# Changing an antibody Fv against an AraC/XylS-type helix-turn-helix protein

A helical tyrosine, flanked by hydrophobic and basic side chains, marked the binding site on this target, an HTH araC/xylS-type domain-containing protein from a Gammaproteobacteria bacterium.

Target sequence: MSSIQQLISEVDLTMLSPIQLAQEQGMSRRTLERHLQSKFAVTPLQLQHYARIKNARKILINSKQSLAAIALECGYYDQAHFNNHFKEQTGETPEAYRHRKLDRLKN

Starting Fv: VH: QVQLLESGAVLARPGTSVKISCKASGFSVLFYRMHWVKQRPGQGLEWIGGNFAFFDDTMYDPKFQGRVTITADTSTSTVFMELSSLRSEDTAVYYCARMYSDTLDYWGQGTLVTVSS VL: DIQMTQSPSSLSASVGDRVTITCKASQDIGKYLSWYQQKPEKAPKSLIYYTNNLEDGVPSRFSGSGSGTDYTLTISSLQPEDFATYYCLQDINGELTFGGGTKVEIK

This is the structural model for those sequences.
Amino acid sequence: MSSIQQLISEVDLTMLSPIQLAQEQGMSRRTLERHLQSKFAVTPLQLQHYARIKNARKILINSKQSLAAIALECGYYDQAHFNNHFKEQTGETPEAYRHRKLDRLKN
Amino acid sequence: QVQLLESGAVLARPGTSVKISCKASGFSVLFYRMHWVKQRPGQGLEWIGGNFAFFDDTMYDPKFQGRVTITADTSTSTVFMELSSLRSEDTAVYYCARMYSDTLDYWGQGTLVTVSS
Amino acid sequence: DIQMTQSPSSLSASVGDRVTITCKASQDIGKYLSWYQQKPEKAPKSLIYYTNNLEDGVPSRFSGSGSGTDYTLTISSLQPEDFATYYCLQDINGELTFGGGTKVEIK
Repeated sequence: MSSIQQLISEVDLTMLSPIQLAQEQGMSRRTLERHLQSKFAVTPLQLQHYARIKNARKILINSKQSLAAIALECGYYDQAHFNNHFKEQTGETPEAYRHRKLDRLKN
Repeated sequence: QVQLLESGAVLARPGTSVKISCKASGFSVLFYRMHWVKQRPGQGLEWIGGNFAFFDDTMYDPKFQGRVTITADTSTSTVFMELSSLRSEDTAVYYCARMYSDTLDYWGQGTLVTVSS
Repeated sequence: DIQMTQSPSSLSASVGDRVTITCKASQDIGKYLSWYQQKPEKAPKSLIYYTNNLEDGVPSRFSGSGSGTDYTLTISSLQPEDFATYYCLQDINGELTFGGGTKVEIK
């Protein structure tokens, strides 16, 4: 549990494949997949997706970069791909998230 | 196998608070959006709010803003909903539910809260 | 705030009838609409997500359609086990709104 949360915070998961992530944890890919599935119902790829989105969320609220620029920086092909994936993983678009968080801070 | 087990029925007095729990097994609430839904006797479903623990993000329906607090304990994979300043219209069944791929795919059994005058 | 207007609030039909239930959103919800079935004293069960995708195990007599603000659930040939209350749910920006529900009674 804590080692997974520590991994998410300390390693750039957007740069690692599932095989590389397993190597960083000192286990086979199959062992990593079994562990994540049994404890969390998540795959290594899904974990990488969440980590990428977590990084994008930080940039969205800590900068004024355009959505297109953020998409590129976070490894998406374009803004539309970023918008769709962000919505799929979090339930809202990047624009809606930025607006909601910045409006909350003003208020 | 995925299951959501809620805490037992509650009888409360007006003006008090209630805190109900939803324990997840077969997955961790850390990685899934978890929602609370209210249903008054003979009435429809009403969204209260939701929590996504991985992102430390909580959202509430404005009708409940200020009276409800949704929290999660990821070490026990449990989500909580606390509702304060209880009134008679808060008498309802309260469901927890997991959101996955734009659907509430697993639901708790529901917790009956009865607020007696 | 997105309002969902579901109609009718109730209906009676015979086994074999075609049943149509509609939900109208106060603004464009981008097909982010799901349908649920609830039987007495039970939790709701997911039927359809993203307008027209059937959940696993849901009979093919259930179908969904719509876009923009107008969405429809259709039961092509009503069966005795379809007696239930049906709800739509919108999830375009992470804040959820249920329709008022439709109680389907079998004659």

All structures were computed rather than measured, and each binding outcome is a prediction from a modeled interface. Antibody residues carry HC (heavy chain) or LC (light chain), and unprefixed residues are the target's. Numbering is sequential along each chain.

Initially, HC F31, HC F52, HC F54 and HC F55 surrounded that tyrosine, Y50. HC D57 formed salt bridges with R57, R100 and K101, while the light chain met K87 and G91. Each candidate was built on and compared with the best design so far, called the template.

## HC R33→K, LC Y32→W and LC G94→L

This candidate was predicted to bind far worse. In the template, HC R33 lay against T90, LC Y32 against K87, and LC G94 shared a backbone hydrogen bond with G91. The candidate could not be placed reliably, leaving the cause unknown.

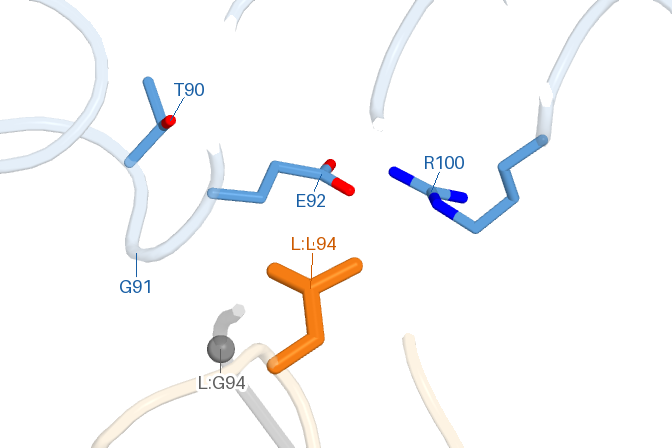
LC G94→L near target T90, G91, E92 and R100, with the old side chain gray, the new orange and target residues blue. The close-ups each come from a single predicted structure, whose polar contacts are dashed; the discussion ignores those that don't recur across predictions.

## HC S28→T, HC F52→I and LC I92→V

Predicted binding stayed about the same, and the template was kept. HC T28 and LC V92 preserved the contacts with F40 and K87. HC I52 lost Y50, perhaps offset by a new hydrogen bond from HC R33 to the T90 backbone.

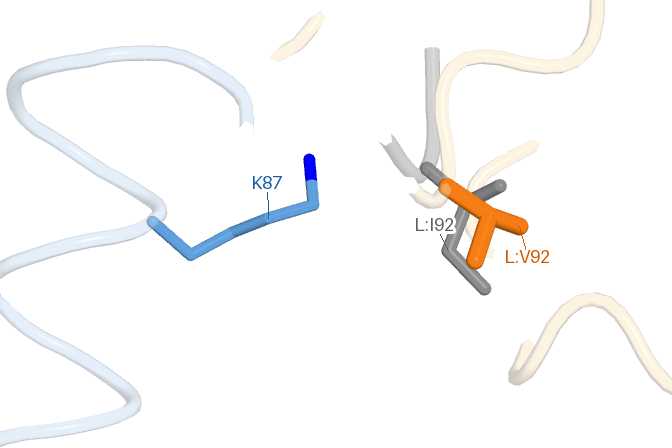
LC I92→V beside target K87.

## HC F54→Y and HC D102→S

This pair was predicted to bind better and became the template. HC Y54 gave up I8, stayed against Y50 and K54, and added a backbone hydrogen bond to K54. Neither residue at HC 102 made lasting contact, though that change may still have contributed.

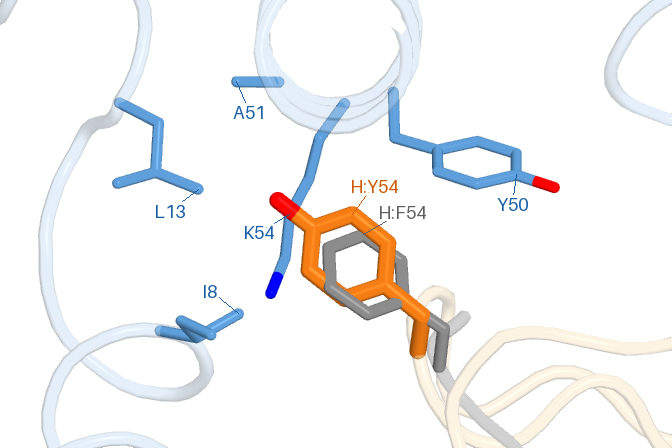
HC F54→Y among target I8, L13, Y50, A51 and K54.

## HC L30→A, HC F52→H and HC Y54→F

The prediction was for worse binding. HC H52 traded Y50 packing for a hydrogen bond to the Q89 backbone, HC F54 lost the bond to K54, and HC A30 no longer grazed Q5. HC F55 also left Y50, so thinner packing there may have outweighed gains elsewhere.

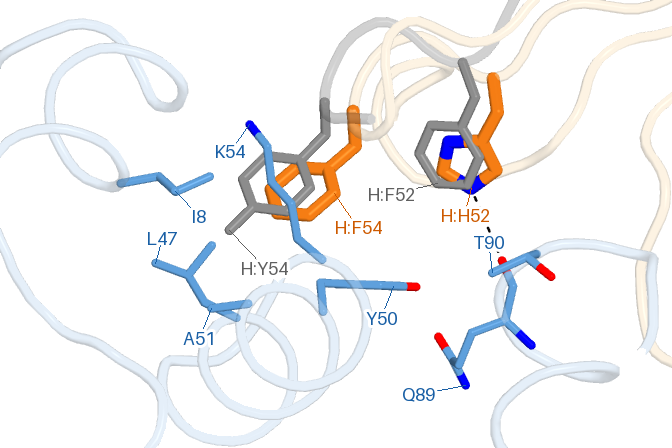
HC Y54→F and HC F52→H near target Y50, K54 and Q89.

## HC L30→F and HC Y54→H

Modeled binding was far worse, with no dependable pose. HC L30 had only grazed Q5, whereas HC Y54 had rested on Y50 and K54. A smaller, more polar histidine might cover them poorly.

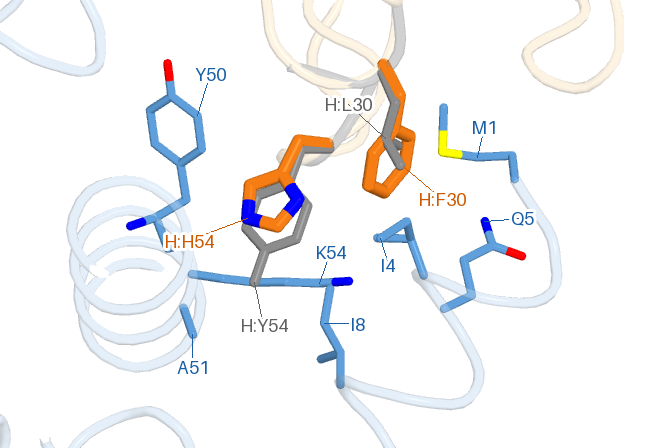
HC Y54→H and HC L30→F near target Q5, Y50 and K54.

## HC F31→W and HC D57→L

These changes were predicted to make binding far worse, and the pose was uncertain. Tryptophan may have crowded the patch of I8, F40, V42, L47 and Y50 that held HC F31. Leucine, being uncharged, could not replace the salt bridges of HC D57.

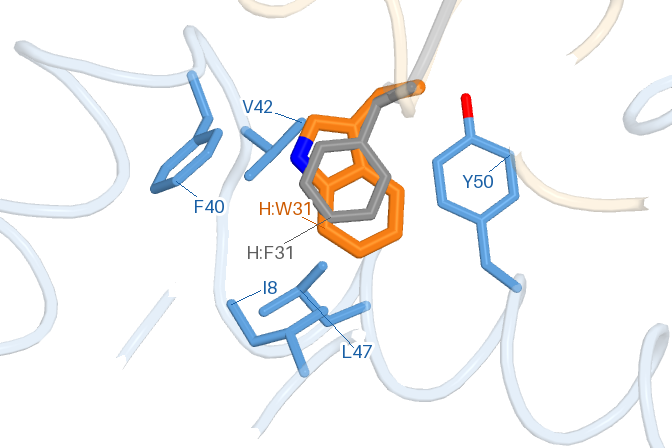
HC F31→W, overlaid on the template's pose, among target I8, F40, V42, L47 and Y50.

## LC Y32→L, LC D91→L and LC G94→S

This trio was predicted to bind worse. LC L32 still touched K87, and LC S94 added a hydrogen bond to the T90 backbone. However, LC L91 lost its backbone bond to K87 and removed a negative charge near that lysine, a plausible cost.

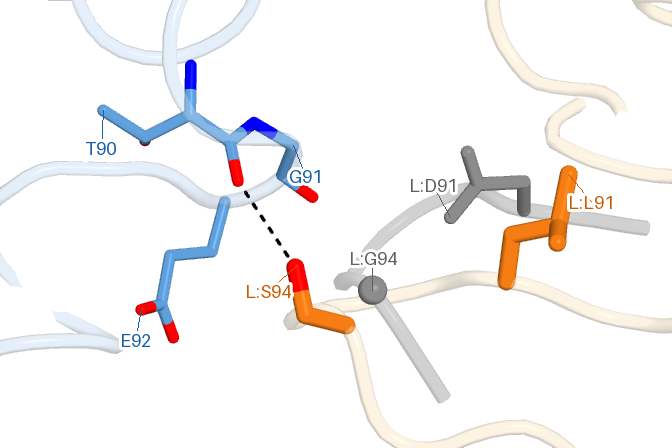
LC G94→S and LC D91→L near target T90, G91 and E92.

## HC L30→R and HC F55→Y

Far worse binding was predicted. HC L30 had sat at the rim by Q5, and HC F55 against Y50, I53, K54, R57 and T90. Without a trustworthy pose, neither change could be singled out.

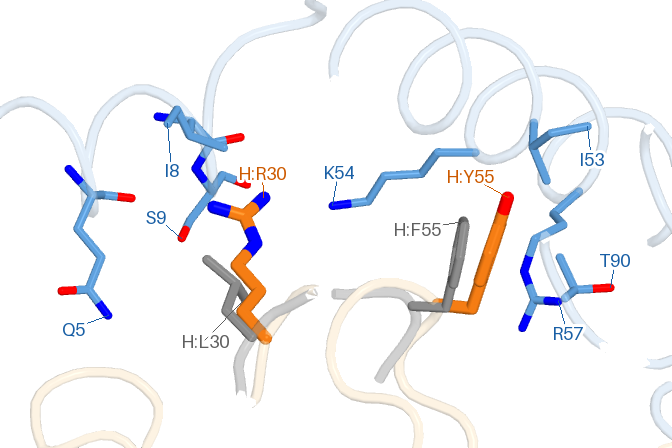
HC F55→Y and HC L30→R, overlaid on the template's pose, near target Q5, I53, K54 and R57.

## HC S28→M and HC F31→Y

The candidate was expected to bind far worse and found no reliable placement. HC S28 had touched F40, beside the hydrophobic patch holding HC F31. Burying a tyrosine hydroxyl there could be costly, as could methionine's added bulk.

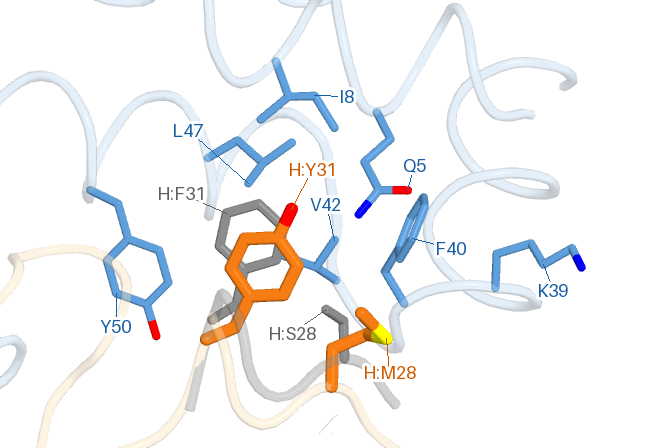
HC F31→Y and HC S28→M near target F40, V42, L47 and Y50.

## HC Y54→H and HC D57→E

Again the prediction was far worse, with the pose unresolved. Glutamate kept the charge facing R57, R100 and K101, but its length may have upset the salt bridges. Histidine at HC 54 had now featured in two large losses, though never alone.

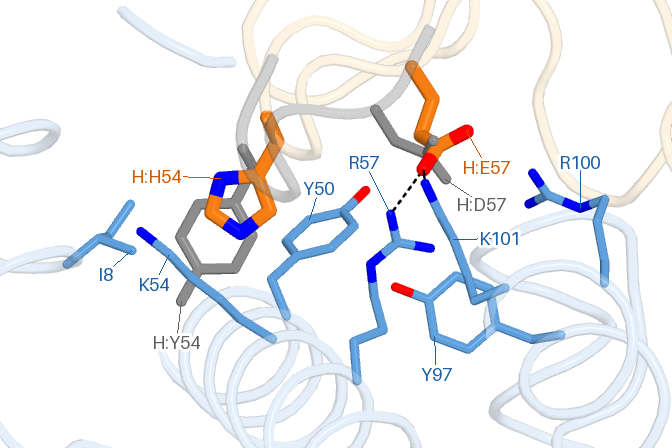
HC D57→E and HC Y54→H near target Y50, K54, R57, R100 and K101.

## HC F55→Y, LC I92→L and LC G94→L

This combination was predicted to bind better and was carried forward. HC Y55 kept the ring's packing and added a hydrogen bond to the Y50 backbone, which phenylalanine's side chain cannot make. LC L92 retained the backbone bond to K87, while LC L94 exchanged its G91 bond for packing against G91 and E92.

HC Y55 and LC L94 had each appeared in a much poorer candidate, so a combination's outcome need not apply to each member.

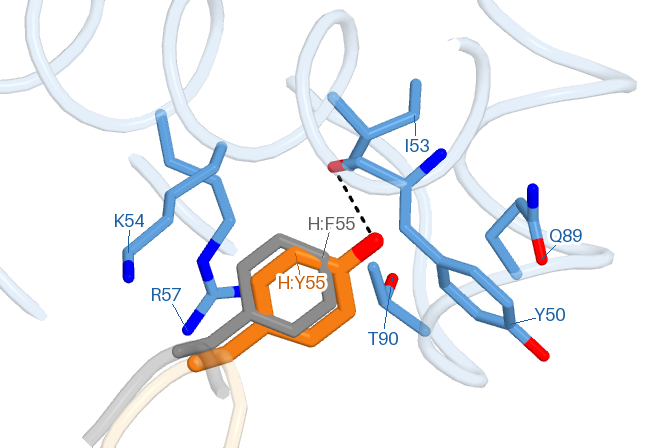
HC F55→Y among target Y50, I53, K54, R57 and T90.

## HC F27→L and HC Y54→S

Binding was predicted to be worse. In the new template, HC Y54 hydrogen-bonded to D12 and lay across Y50, A51 and K54, whereas the short serine reached only Y50. HC L27 lost faint contacts, and HC S28 and HC F31 slipped off F40, so either loop could have contributed.

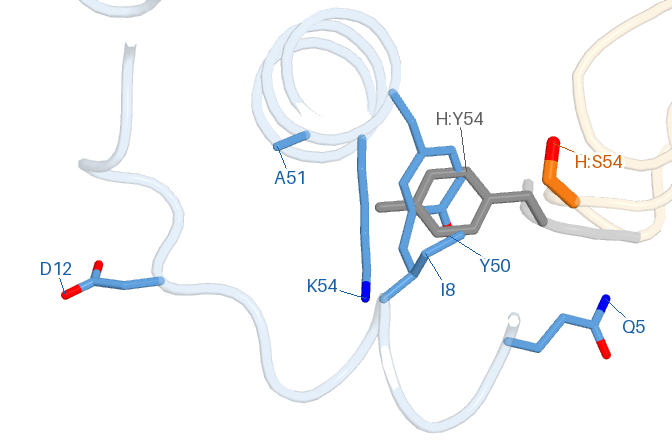
HC Y54→S near target D12, Y50, A51 and K54.

## HC Y54→F and HC Y55→F

With both phenylalanines restored, the Fv was predicted to bind worse. The rings still met Y50 and K54, but the hydrogen bonds to D12, K54 and the Y50 backbone disappeared. Only the hydroxyls had been removed, which supported their value as a pair.

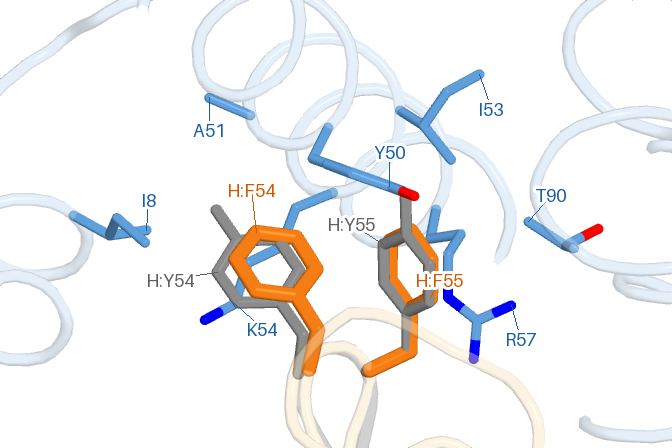
HC Y55→F and HC Y54→F near target Y50, I53, K54 and R57.

## HC T103→R and LC N93→T

Better predicted binding made this candidate the template. HC 103 had no persistent contact before or after, LC T93 merely brushed G91, and LC L92 lost its backbone bond to K87. The contacts did not explain the gain.

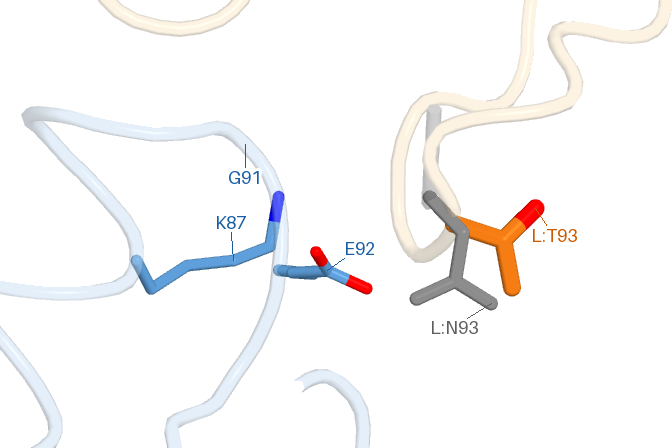
LC N93→T near target K87, G91 and E92.

## HC S28→D, HC F31→M and LC T93→N

This set was predicted to bind far worse and yielded no credible pose. Aspartate put a charge where serine had touched nonpolar F40, and flexible methionine replaced the ring lying on F40, V42, L47 and Y50. Either might have hurt, as might the light-chain reversion.

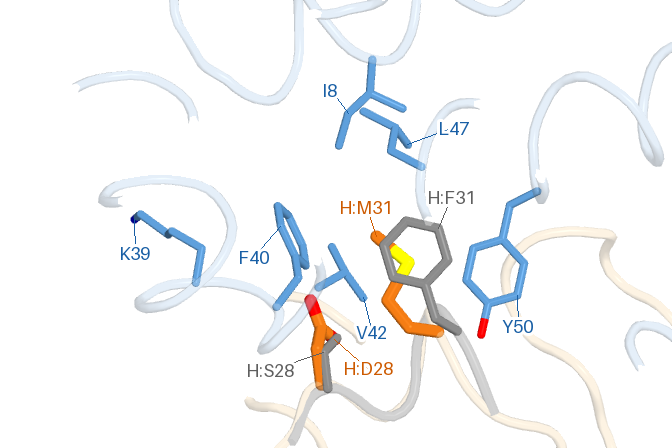
HC F31→M and HC S28→D, overlaid on the template's pose, near target F40, V42, L47 and Y50.

## HC G26→D, HC Y55→F and LC L94→F

Computed binding worsened. HC D26 stayed peripheral, but HC F55 lost the bond to the Y50 backbone, and neighboring HC Y54 left D12. LC F94 swapped its packing for a backbone bond to G91. New contacts elsewhere apparently did not compensate.

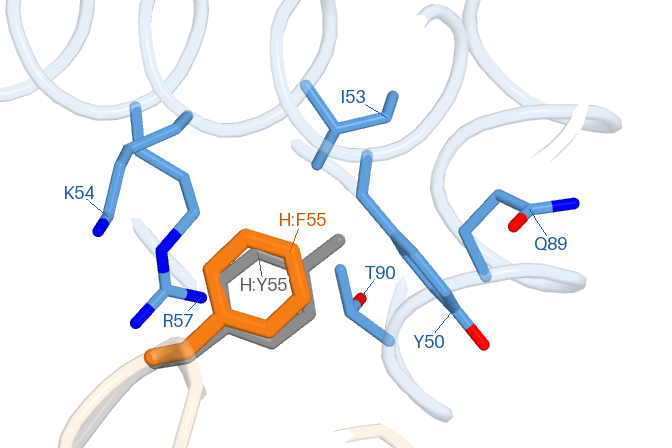
HC Y55→F among target Y50, I53, K54, R57 and T90.

## HC Y55→L and LC T93→S

Here the Fv was predicted to bind far worse. HC L55 held R57 and T90 but lost Y50, I53 and K54, while HC Y54 lost its bonds to D12 and K54. LC S93 remained marginal, suggesting that the missing ring mattered more.

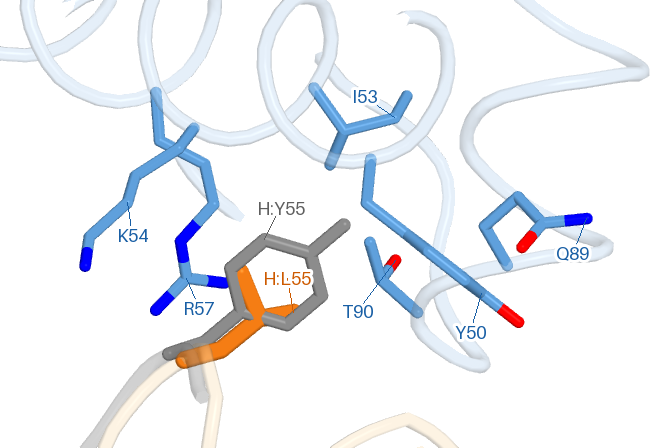
HC Y55→L near target Y50, I53, K54, R57 and T90.

## HC S28→Y and HC Y55→L

This pairing also gave far worse predicted binding. HC Y28 touched F40, but HC L30 and HC F31 no longer did. Leucine again covered less of the helix, and HC Y54 again lost its D12 bond, hinting that HC Y55 helped position its neighbor.

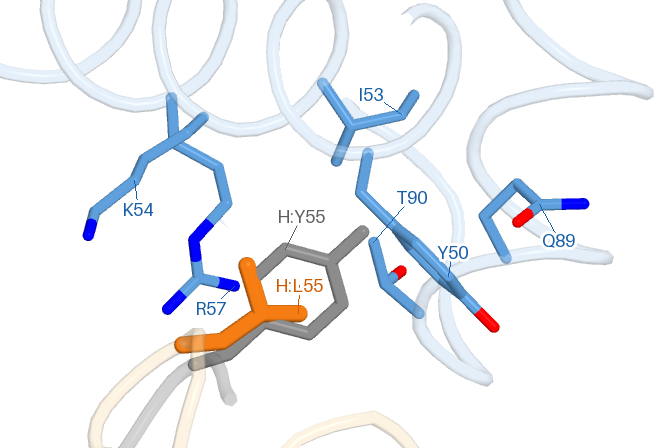
HC Y55→L beside target Y50, I53, K54, R57 and T90.

## The resulting design

The best design combined HC F54→Y, HC F55→Y, HC D102→S and HC T103→R with LC I92→L, LC N93→T and LC G94→L. It was predicted to bind far better than the starting Fv, with a confidently modeled interface.

Final Fv: VH: QVQLLESGAVLARPGTSVKISCKASGFSVLFYRMHWVKQRPGQGLEWIGGNFAYYDDTMYDPKFQGRVTITADTSTSTVFMELSSLRSEDTAVYYCARMYSSRLDYWGQGTLVTVSS VL: DIQMTQSPSSLSASVGDRVTITCKASQDIGKYLSWYQQKPEKAPKSLIYYTNNLEDGVPSRFSGSGSGTDYTLTISSLQPEDFATYYCLQDLTLELTFGGGTKVEIK

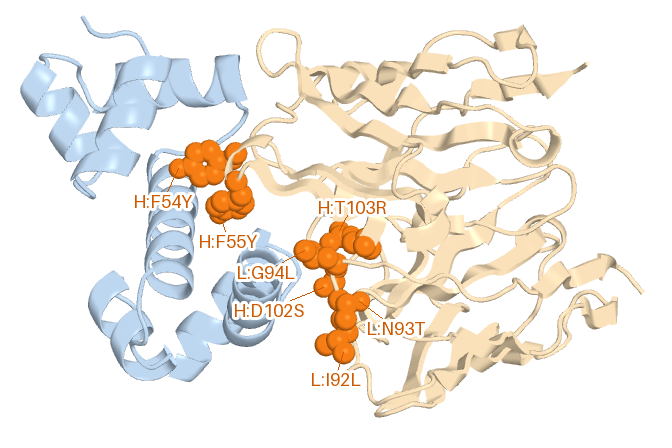
The final complex, with the target pale blue, the binder pale orange and changed side chains as orange spheres.

## What this target wants from a binder

The predictions favored aromatic rings around Y50: phenylalanine at HC 31 for the hydrophobic patch of F40, V42 and L47, and tyrosines at HC 54 and HC 55 to cover the helix while hydrogen-bonding to D12 and the Y50 backbone. HC 52 appeared more tolerant, accepting isoleucine in one combination.

Around that core, the favored design kept a small serine at HC 28 beside F40, and aspartates at HC 57 and LC 91, the first paired with R57 and R100 and the second with K87. Leucine at LC 94 rested on the G91–E92 loop.

The predictions argued against smaller side chains at HC 54 or HC 55, removing both hydroxyls, and replacing HC F31 or either aspartate. Because changes always came in groups, these single-position preferences remain inferences.